Substitutions in an antibody Fv modelled against the copper chaperone CopZ

The target was CopZ, a small copper chaperone from an unclassified Desulfotomaculum. The site spanned a helix and the neighboring edge of a beta sheet. All structures and outcomes here were computed, and none has been tested in the lab.

Target sequence: MAGQQTISLKVSGMSSMHCRAAVQDALTGIAGVKFAEVNLDQGKATVVFDPEVATVDKMREAIKQSGFEVV

Starting Fv: VH: EVQLQQSGPELVKPGASVKMSCKASGYDFIYYAMHWNKQSHGKSLEWIGYISPYFGYTGYNHKFKGKATLTVDKSSSTAYMDVRTLTSEDSAVYYCGRLDRGFRLYWGQGTTLTVSS VL: DVLMTQTPLSLPVSLGDQASISCRSSQTLLTRNGFTALEWYLQKPGQSPKLLIYKLSDRASGVPDRFSGSGSGTDFTLKISRVEAEDLGVYYCFQDYQMPLTFGGGTKLEIK

Computed backbone of the complex, before any changes:
């Protein structure tokens, strides 16, 4: 159970609740991600994940493919 | 079936605070933001803010910062809104609403707040 | 803040009439993803608001095809091709383009 981490990624281009939902769905769809939640005010996504399964690079790619930029 | 059950009407004096609730059922509470809206008599709806349940992230309409505070209790699937320093201008019906993928399909029935001397 | 201006404030109709409700935003609601973050809600007397239209022109589930949304940029229209008694109430436009999310002032659809 030592394989769980939390990270925050800065994400630009999120201005609406539609954007929040899209980013959250993209992140929670990654194997090894337990949960993700978007803070629109701070322009960030916070991800709880197993680092032996999920990588930050996969998270960045999923956000980019959803139409947003990881800063 | 998705349901949002709001707490009953409140009659309070100016200067007091009130905390109203919105109990959710029929869906996984932590996966959806909860929004709050105000409808004053004879006026349109005003968006107050949202809360994301897992980490408690909030976003507020600047007009309501310092006036309203949004919280959740994940274990009871209940969202709360605390409105402080009440004046007659706070008298309104307050709605909670769950967002779904860019839809606001489910609204609570509303809580009527009356602020009167 | 994005200002949403609705006209008219009141729209008296006879059943079976076509109705048209206008909404204007103070800035574009067209997102970089190519959709317009404009929604329409109906609040019937004594009820909570209900979603009719999202993304400018998409009808929500269960909404009859006599409701249509259209527009461009900053000017938007909700049309009802044949008004029925169940359509009476107050209509609100709403933007989800940026926070704070904002509603129009409302248009009351009522019988002449």
């Amino acid at each position: 159970m030592a394989g769980q981490q939390t990270i925050s990624l800065k994400v630009s281009g999120m201005s609406s609740m539609h954007c929040r939902a899209a980013v959250q769905d993209a992140l929670t769809g990654i194997a090894g991600v337990k949960f993700a939640e978007v803070n629109l005010d701070q322009g960030k996504a916070t991800v709880v994940f197993d680092p032996e399964v999920a990588t930050v690079d996969k998270m960045r790619e999923a956000i980019k493919q959803s139409g947003f930029e990881v800063v | 079936e998705v349901q949002l059950q709001q707490s009953g009407p409140e009659l309070v004096k100016p200067g007091a605070s009130v905390k109203m609730s919105c109990k959710a059922s029929g869906y996984d509470f932590i996966y959806y933001a909860m929004h709050w809206n105000k409808q004053s008599h004879g006026k349109s709806l005003e968006w107050i803010g949202y809360i994301s349940p897992y980490f408690g992230y909030t976003g507020y309409n600047h007009k309501f910062k310092g006036k309203a505070t949004l919280t959740v209790d994940k274990s009871s699937s209940t969202a709360y809104m605390d409105v402080r320093t009440l004046t007659s201008e706070d008298s309104a019906v307050y709605y909670c609403g769950r967002l779904d993928r860019g839809f606001r399909l489910y609204w609570g029935q509303g809580t009527t707040l009356t602020v009167s001397s | 803040d994005v200002l949403m201006t609705q006209t008219p404030l009141s729209l008296p109709v006879s059943l079976g009439d076509q109705a048209s409700i206008s909404c204007r935003s103070s800035q574009t609601l067209l997102t970089r993803n190519g959709f317009t973050a404009l929604e329409w809600y109906l609040q019937k007397p004594g009820q909570s608001p209900k979603l009719l239209i999202y993304k400018l022109s998409d009808r929500a589930s269960g909404v009859p095809d006599r409701f249509s949304g259209s527009g461009s940029g900053t000017d938007f229209t909700l049309k009802i091709s044949r008004v029925e008694a169940e359509d009476l109430g107050v209509y609100y436009c709403f933007q989800d383009y940026q926070m704070p999310l904002t509603f129009g002032g409302g248009t009351k659809l009522e019988i002449k």

H: and L: mark the antibody's heavy and light chains, each numbered sequentially rather than by an antibody scheme, and unprefixed residues belong to the target. At the start, CDR-H2 lay along the sheet at F35, E37 and T46, CDR-L3 met the helical region around M17 and H18, and H:R101 formed a salt bridge with D25. Each round was built on and compared with the reference, meaning the best design up to that point.

Round 1 introduced H:R104S in CDR-H3, and predicted affinity was higher. The arginine had only grazed M17, and the serine made no lasting contact. Meanwhile L:D96 gained hydrogen bonds to S16 and the H18 backbone while losing one to the H18 side chain. Removing a long, charged residue may have let the neighboring loops settle. This became the reference.

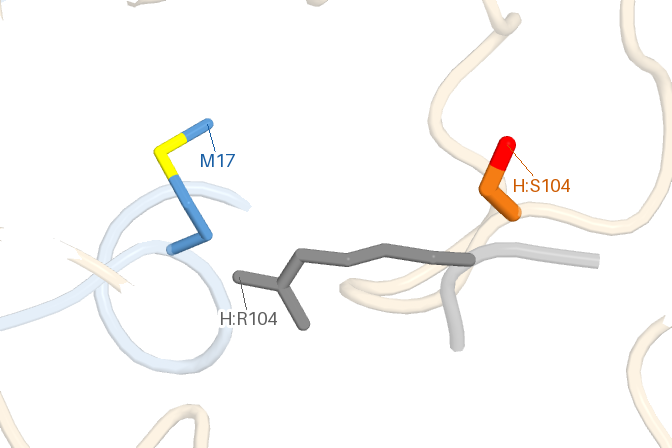
H:R104S near M17, with the old side chain in gray, the new one in orange and the target in blue. The close-ups each come from a single predicted structure, whose polar contacts are dashed; some don't hold up in repeat predictions, and the text doesn't count them.

In round 2, H:Y57S in CDR-H2 left predicted affinity about the same. The tyrosine had lain across E37, N39, K44 and T46, hydrogen bonding to T46. Serine gave up K44 and T46 but hydrogen bonded to E37, while H:T58 formed backbone bonds with L40 and D41. The new polar contacts plausibly offset the lost ring. The reference stayed.

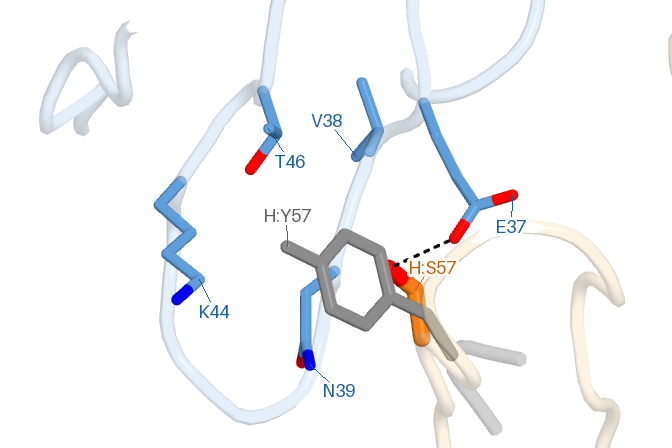
H:Y57S with E37, N39, K44 and T46.

H:Y54L, also in CDR-H2, was computed to be unfavorable in round 3 and was dropped. Leucine kept the contact with F35 and the backbone hydrogen bond to E37, but no longer rested against E37. A flat aromatic ring probably covered this stretch of sheet better than a branched side chain.

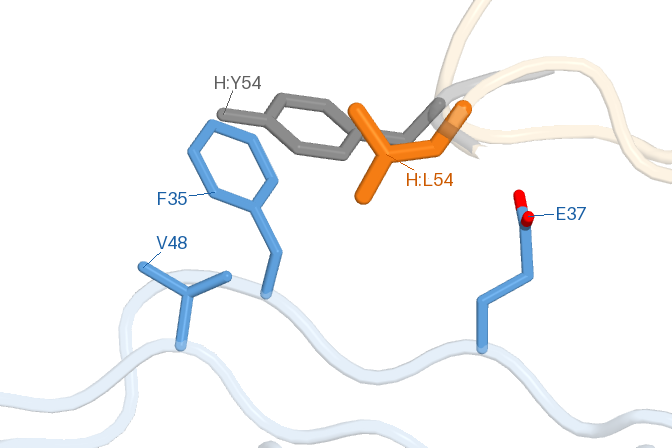
H:Y54L with F35, E37 and V48.

Round 4 tried L:M99V in CDR-L3, with no clear change in predicted affinity. Valine preserved the backbone hydrogen bond with S15 but fell short of L40, which methionine had reached. The H:R101 salt bridge and the bond from L:D96 to S16 also disappeared, so none of these lost contacts seemed essential. The methionine stayed.

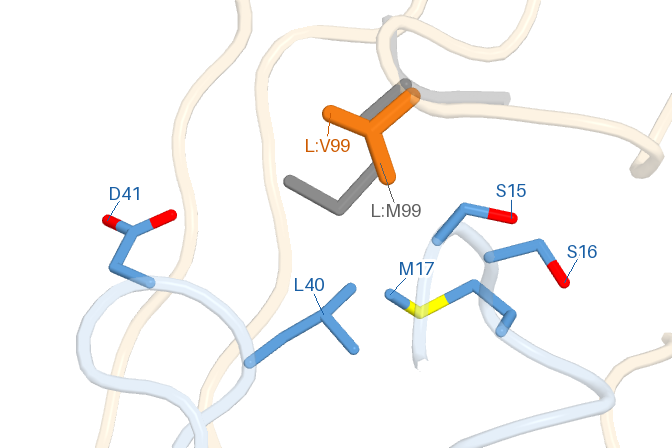
L:M99V with S15, M17 and L40.

H:G56M was computed to be neutral in round 5 and was not kept. Glycine and methionine alike only brushed E37, suggesting that this CDR-H2 position had room for a side chain but little for it to touch.

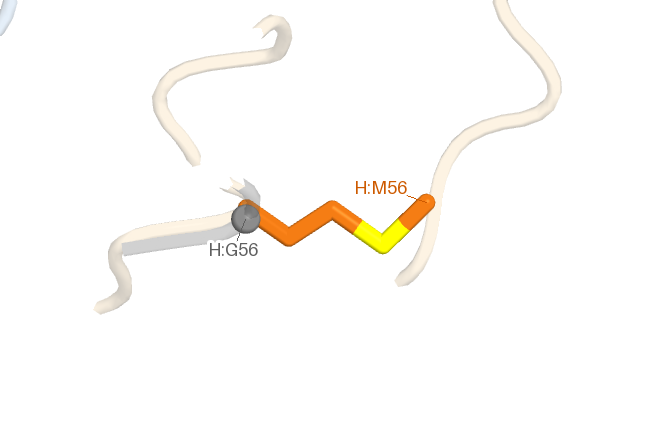
H:G56M, with no target residue close enough to be drawn.

With H:Y50T in round 6, predicted affinity was much lower. This CDR-H2 tyrosine had bridged M17, R20 and L40, with a hydrogen bond to the L40 backbone. Threonine reached only M17, and L:D96 lost its bond to S16. A new bond from H:S52 to R20 apparently did not make up for the losses, and the substitution was discarded.

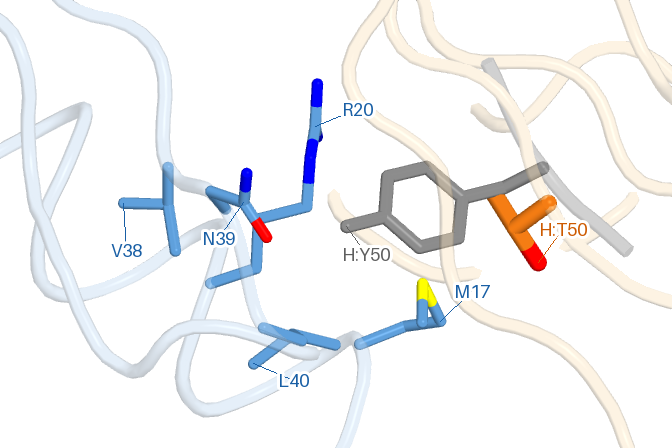
H:Y50T with M17, R20 and L40.

Round 7 tested H:S52V in CDR-H2, which was computed to be unfavorable. Valine sat against E37 as serine had, and H:Y54 and H:F55 gained contacts with V48 and F35, respectively. However, H:Y50 lost its hold on R20 and L40. The extra bulk may have shifted the loop along the target, so serine was retained.

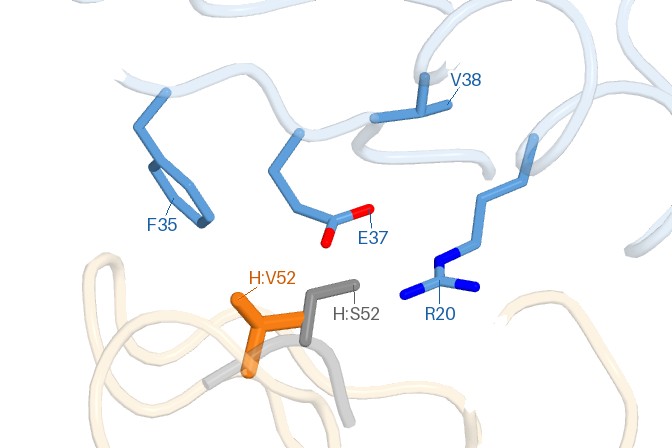
H:S52V with R20, E37 and V38.

Predicted affinity was far lower for L:D96M in round 8. This CDR-L3 aspartate had anchored hydrogen bonds to S16 and to the backbone of M17 and H18, where exposed amides near the start of a helix generally suit a carboxylate. Methionine could not accept those bonds in the same way and only skimmed M17 and H18. L:Y97 also let go of S15, and H:Y50 of L40. The reference was unchanged.

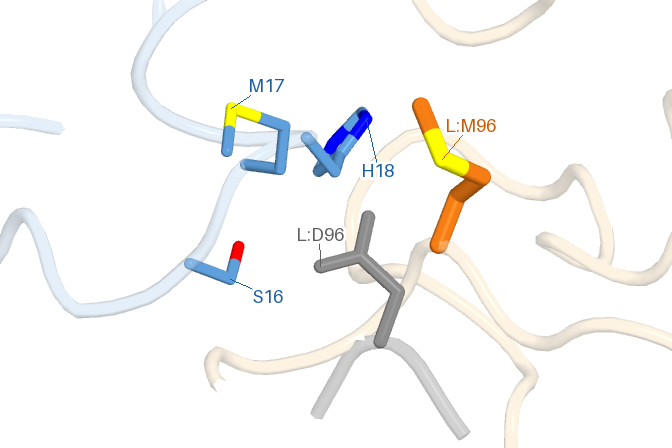
L:D96M with S16, M17 and H18.

Round 9 brought H:Y50P, and predicted affinity was essentially level. Proline hardly reached M17 or L40, but H:H35 now met M17 and H:T58 formed backbone bonds with L40 and D41. Those gains, absent with threonine, may explain why losing the tyrosine was tolerated this time. The substitution was not adopted.

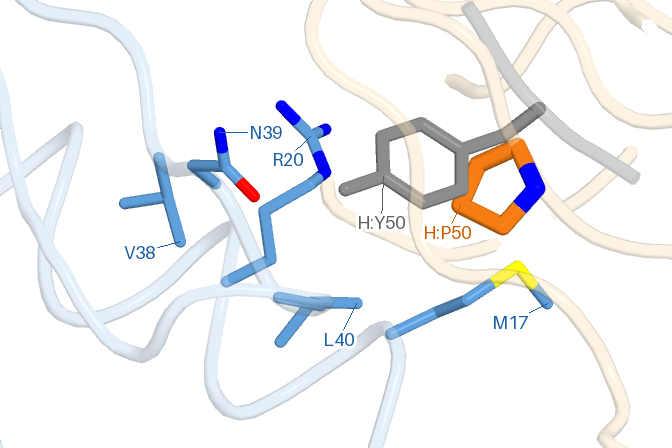
H:Y50P with M17, R20 and L40.

The pair H:S52K/H:Y54W was computed to be strongly unfavorable in round 10. The original residues had contacted E37 and F35, but the variant could not be placed reliably on the target, so its contacts were unknown. Crowding by the larger side chains was a possibility, though neither could be blamed individually. Both were dropped.

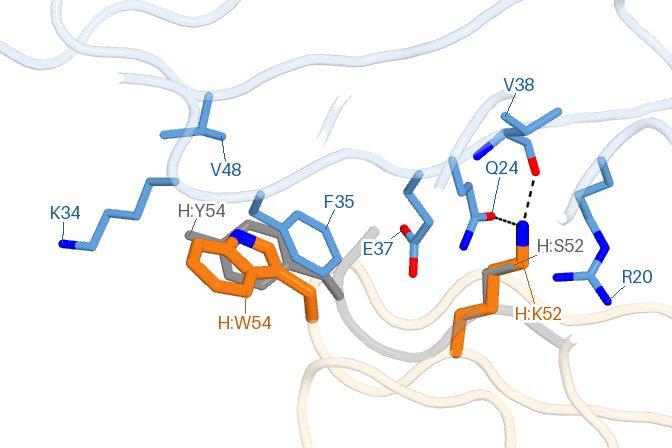
H:S52K/H:Y54W with R20, F35, E37 and V48.

In round 11, H:S52G/L:Q98M gave higher predicted affinity. Glycine made only glancing contact with R20 and E37, yet the backbones of H:G56 and H:Y57 gained hydrogen bonds to E37. In CDR-L3, methionine stayed as peripheral to S15 and S16 as glutamine had been. Glycine may have let CDR-H2 fit more closely around E37, but the substitutions were not tested separately. Both entered the reference.

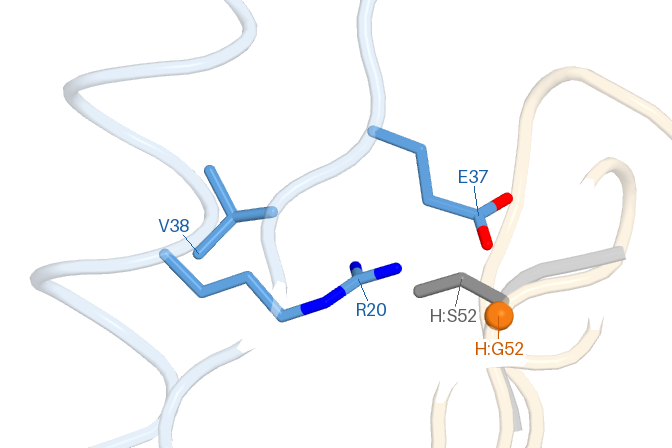
H:S52G with R20, E37 and V38.

Round 12 repeated H:Y57S on the new reference and was computed to be neutral. Serine again traded K44 and T46 for a side-chain hydrogen bond to E37. H:T58 again paired with L40 and D41, and H:Y50 bonded to the V38 backbone. The sheet seemed to accept either arrangement, and the tyrosine stayed.

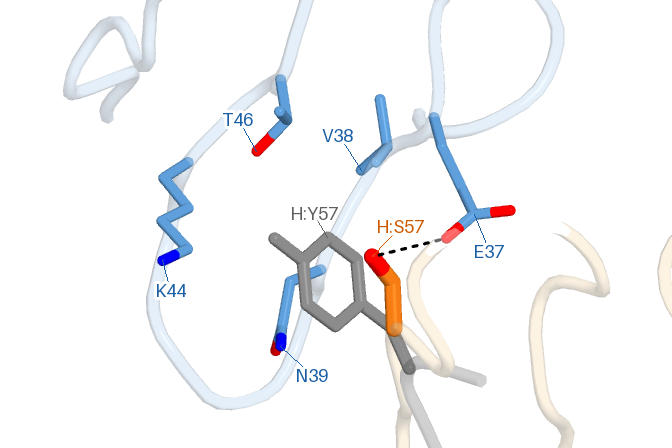
H:Y57S with E37, N39, K44 and T46.

H:Y57F made little difference to predicted affinity in round 13. Phenylalanine still covered E37, N39 and T46 but lost the K44 contact and the hydrogen bond to T46. The tyrosine hydroxyl therefore appeared dispensable, though the reference kept it.

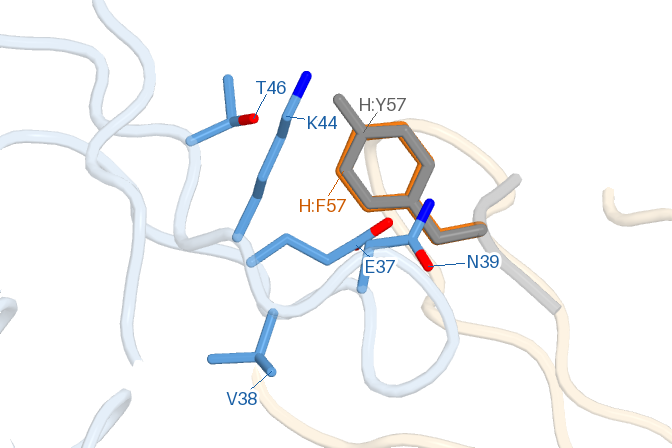
H:Y57F with E37, N39, K44 and T46.

Round 14 used H:Y54N, and predicted affinity was much lower. Asparagine still touched F35 and kept the backbone bond to E37, and H:Y50 even gained a bond to the V38 backbone, so the contacts alone did not explain the drop. Together with the leucine result, it suggested that F35 preferred a broad aromatic partner and suited a small polar one least. The substitution was rejected.

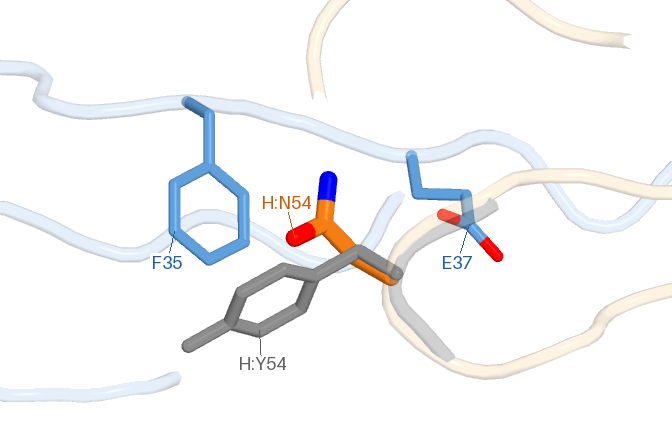
H:Y54N with F35 and E37.

L:N33F in CDR-L1 was computed to be favorable in round 15. Asparagine had merely brushed S66, whereas phenylalanine settled against H18, C19 and A22, and H:R101 gained contact with A21. Covering this helix face with a ring apparently outweighed the loss of hydrogen bonds from H:Y50 to L40 and from the L:D96 backbone to S16, along with H:L99's contact with M17. This became the reference.

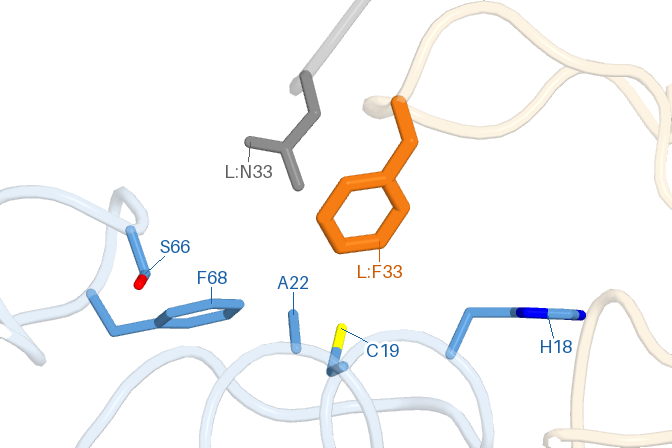
L:N33F with H18, C19, A22 and S66.

In round 16, H:Y31R/L:Y97L left predicted affinity roughly unchanged. The CDR-H1 tyrosine had leaned on F35, but arginine found no stable partner, and H:I30 also lost F35. In CDR-L3, leucine only grazed S16, as tyrosine had. CDR-H1's contact with F35 thus seemed secondary, although the paired test could hide offsetting effects. Neither was kept.

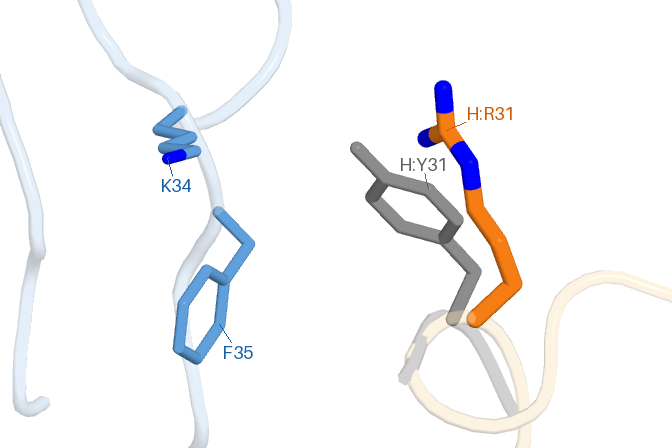
H:Y31R with K34 and F35.

The best design overall came from round 15 and carried H:S52G/H:R104S/L:N33F/L:Q98M. Its predicted affinity was far higher than that of the starting Fv, and its interface was modelled with confidence.

Final Fv: VH: EVQLQQSGPELVKPGASVKMSCKASGYDFIYYAMHWNKQSHGKSLEWIGYIGPYFGYTGYNHKFKGKATLTVDKSSSTAYMDVRTLTSEDSAVYYCGRLDRGFSLYWGQGTTLTVSS VL: DVLMTQTPLSLPVSLGDQASISCRSSQTLLTRFGFTALEWYLQKPGQSPKLLIYKLSDRASGVPDRFSGSGSGTDFTLKISRVEAEDLGVYYCFQDYMMPLTFGGGTKLEIK

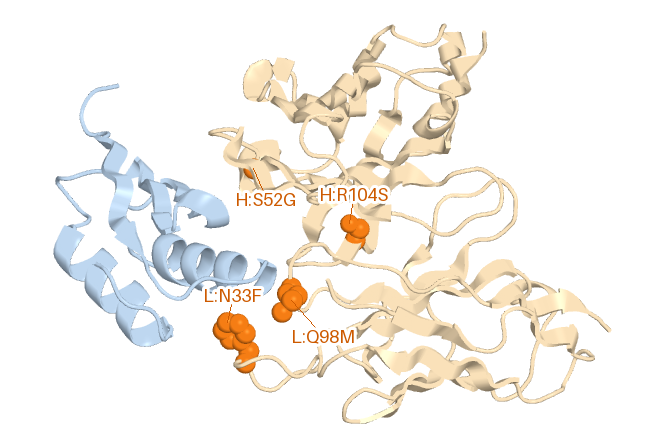
The whole final complex, with the target in pale blue, the binder in pale orange and side chains that differ from the start as orange spheres.

On the helical side of this target, the predictions favored an aspartate at L:96 for hydrogen bonding around H18 and a phenylalanine at L:33 covering H18, C19 and A22. On the sheet, they favored tyrosine at H:54 against F35 and a CDR-H2 backbone able to hydrogen bond to E37, with a small residue at H:52. Tyrosine at H:50 bridged the two sides through M17, R20 and L40, and proline matched it only alongside new contacts elsewhere. Serine was preferred to arginine at H:104, while H:56, H:57 and L:99 tolerated the alternatives tried. The changes to avoid, by these predictions, were a nonpolar replacement at L:96, a smaller nonaromatic residue at H:54, threonine at H:50 and added bulk at H:52.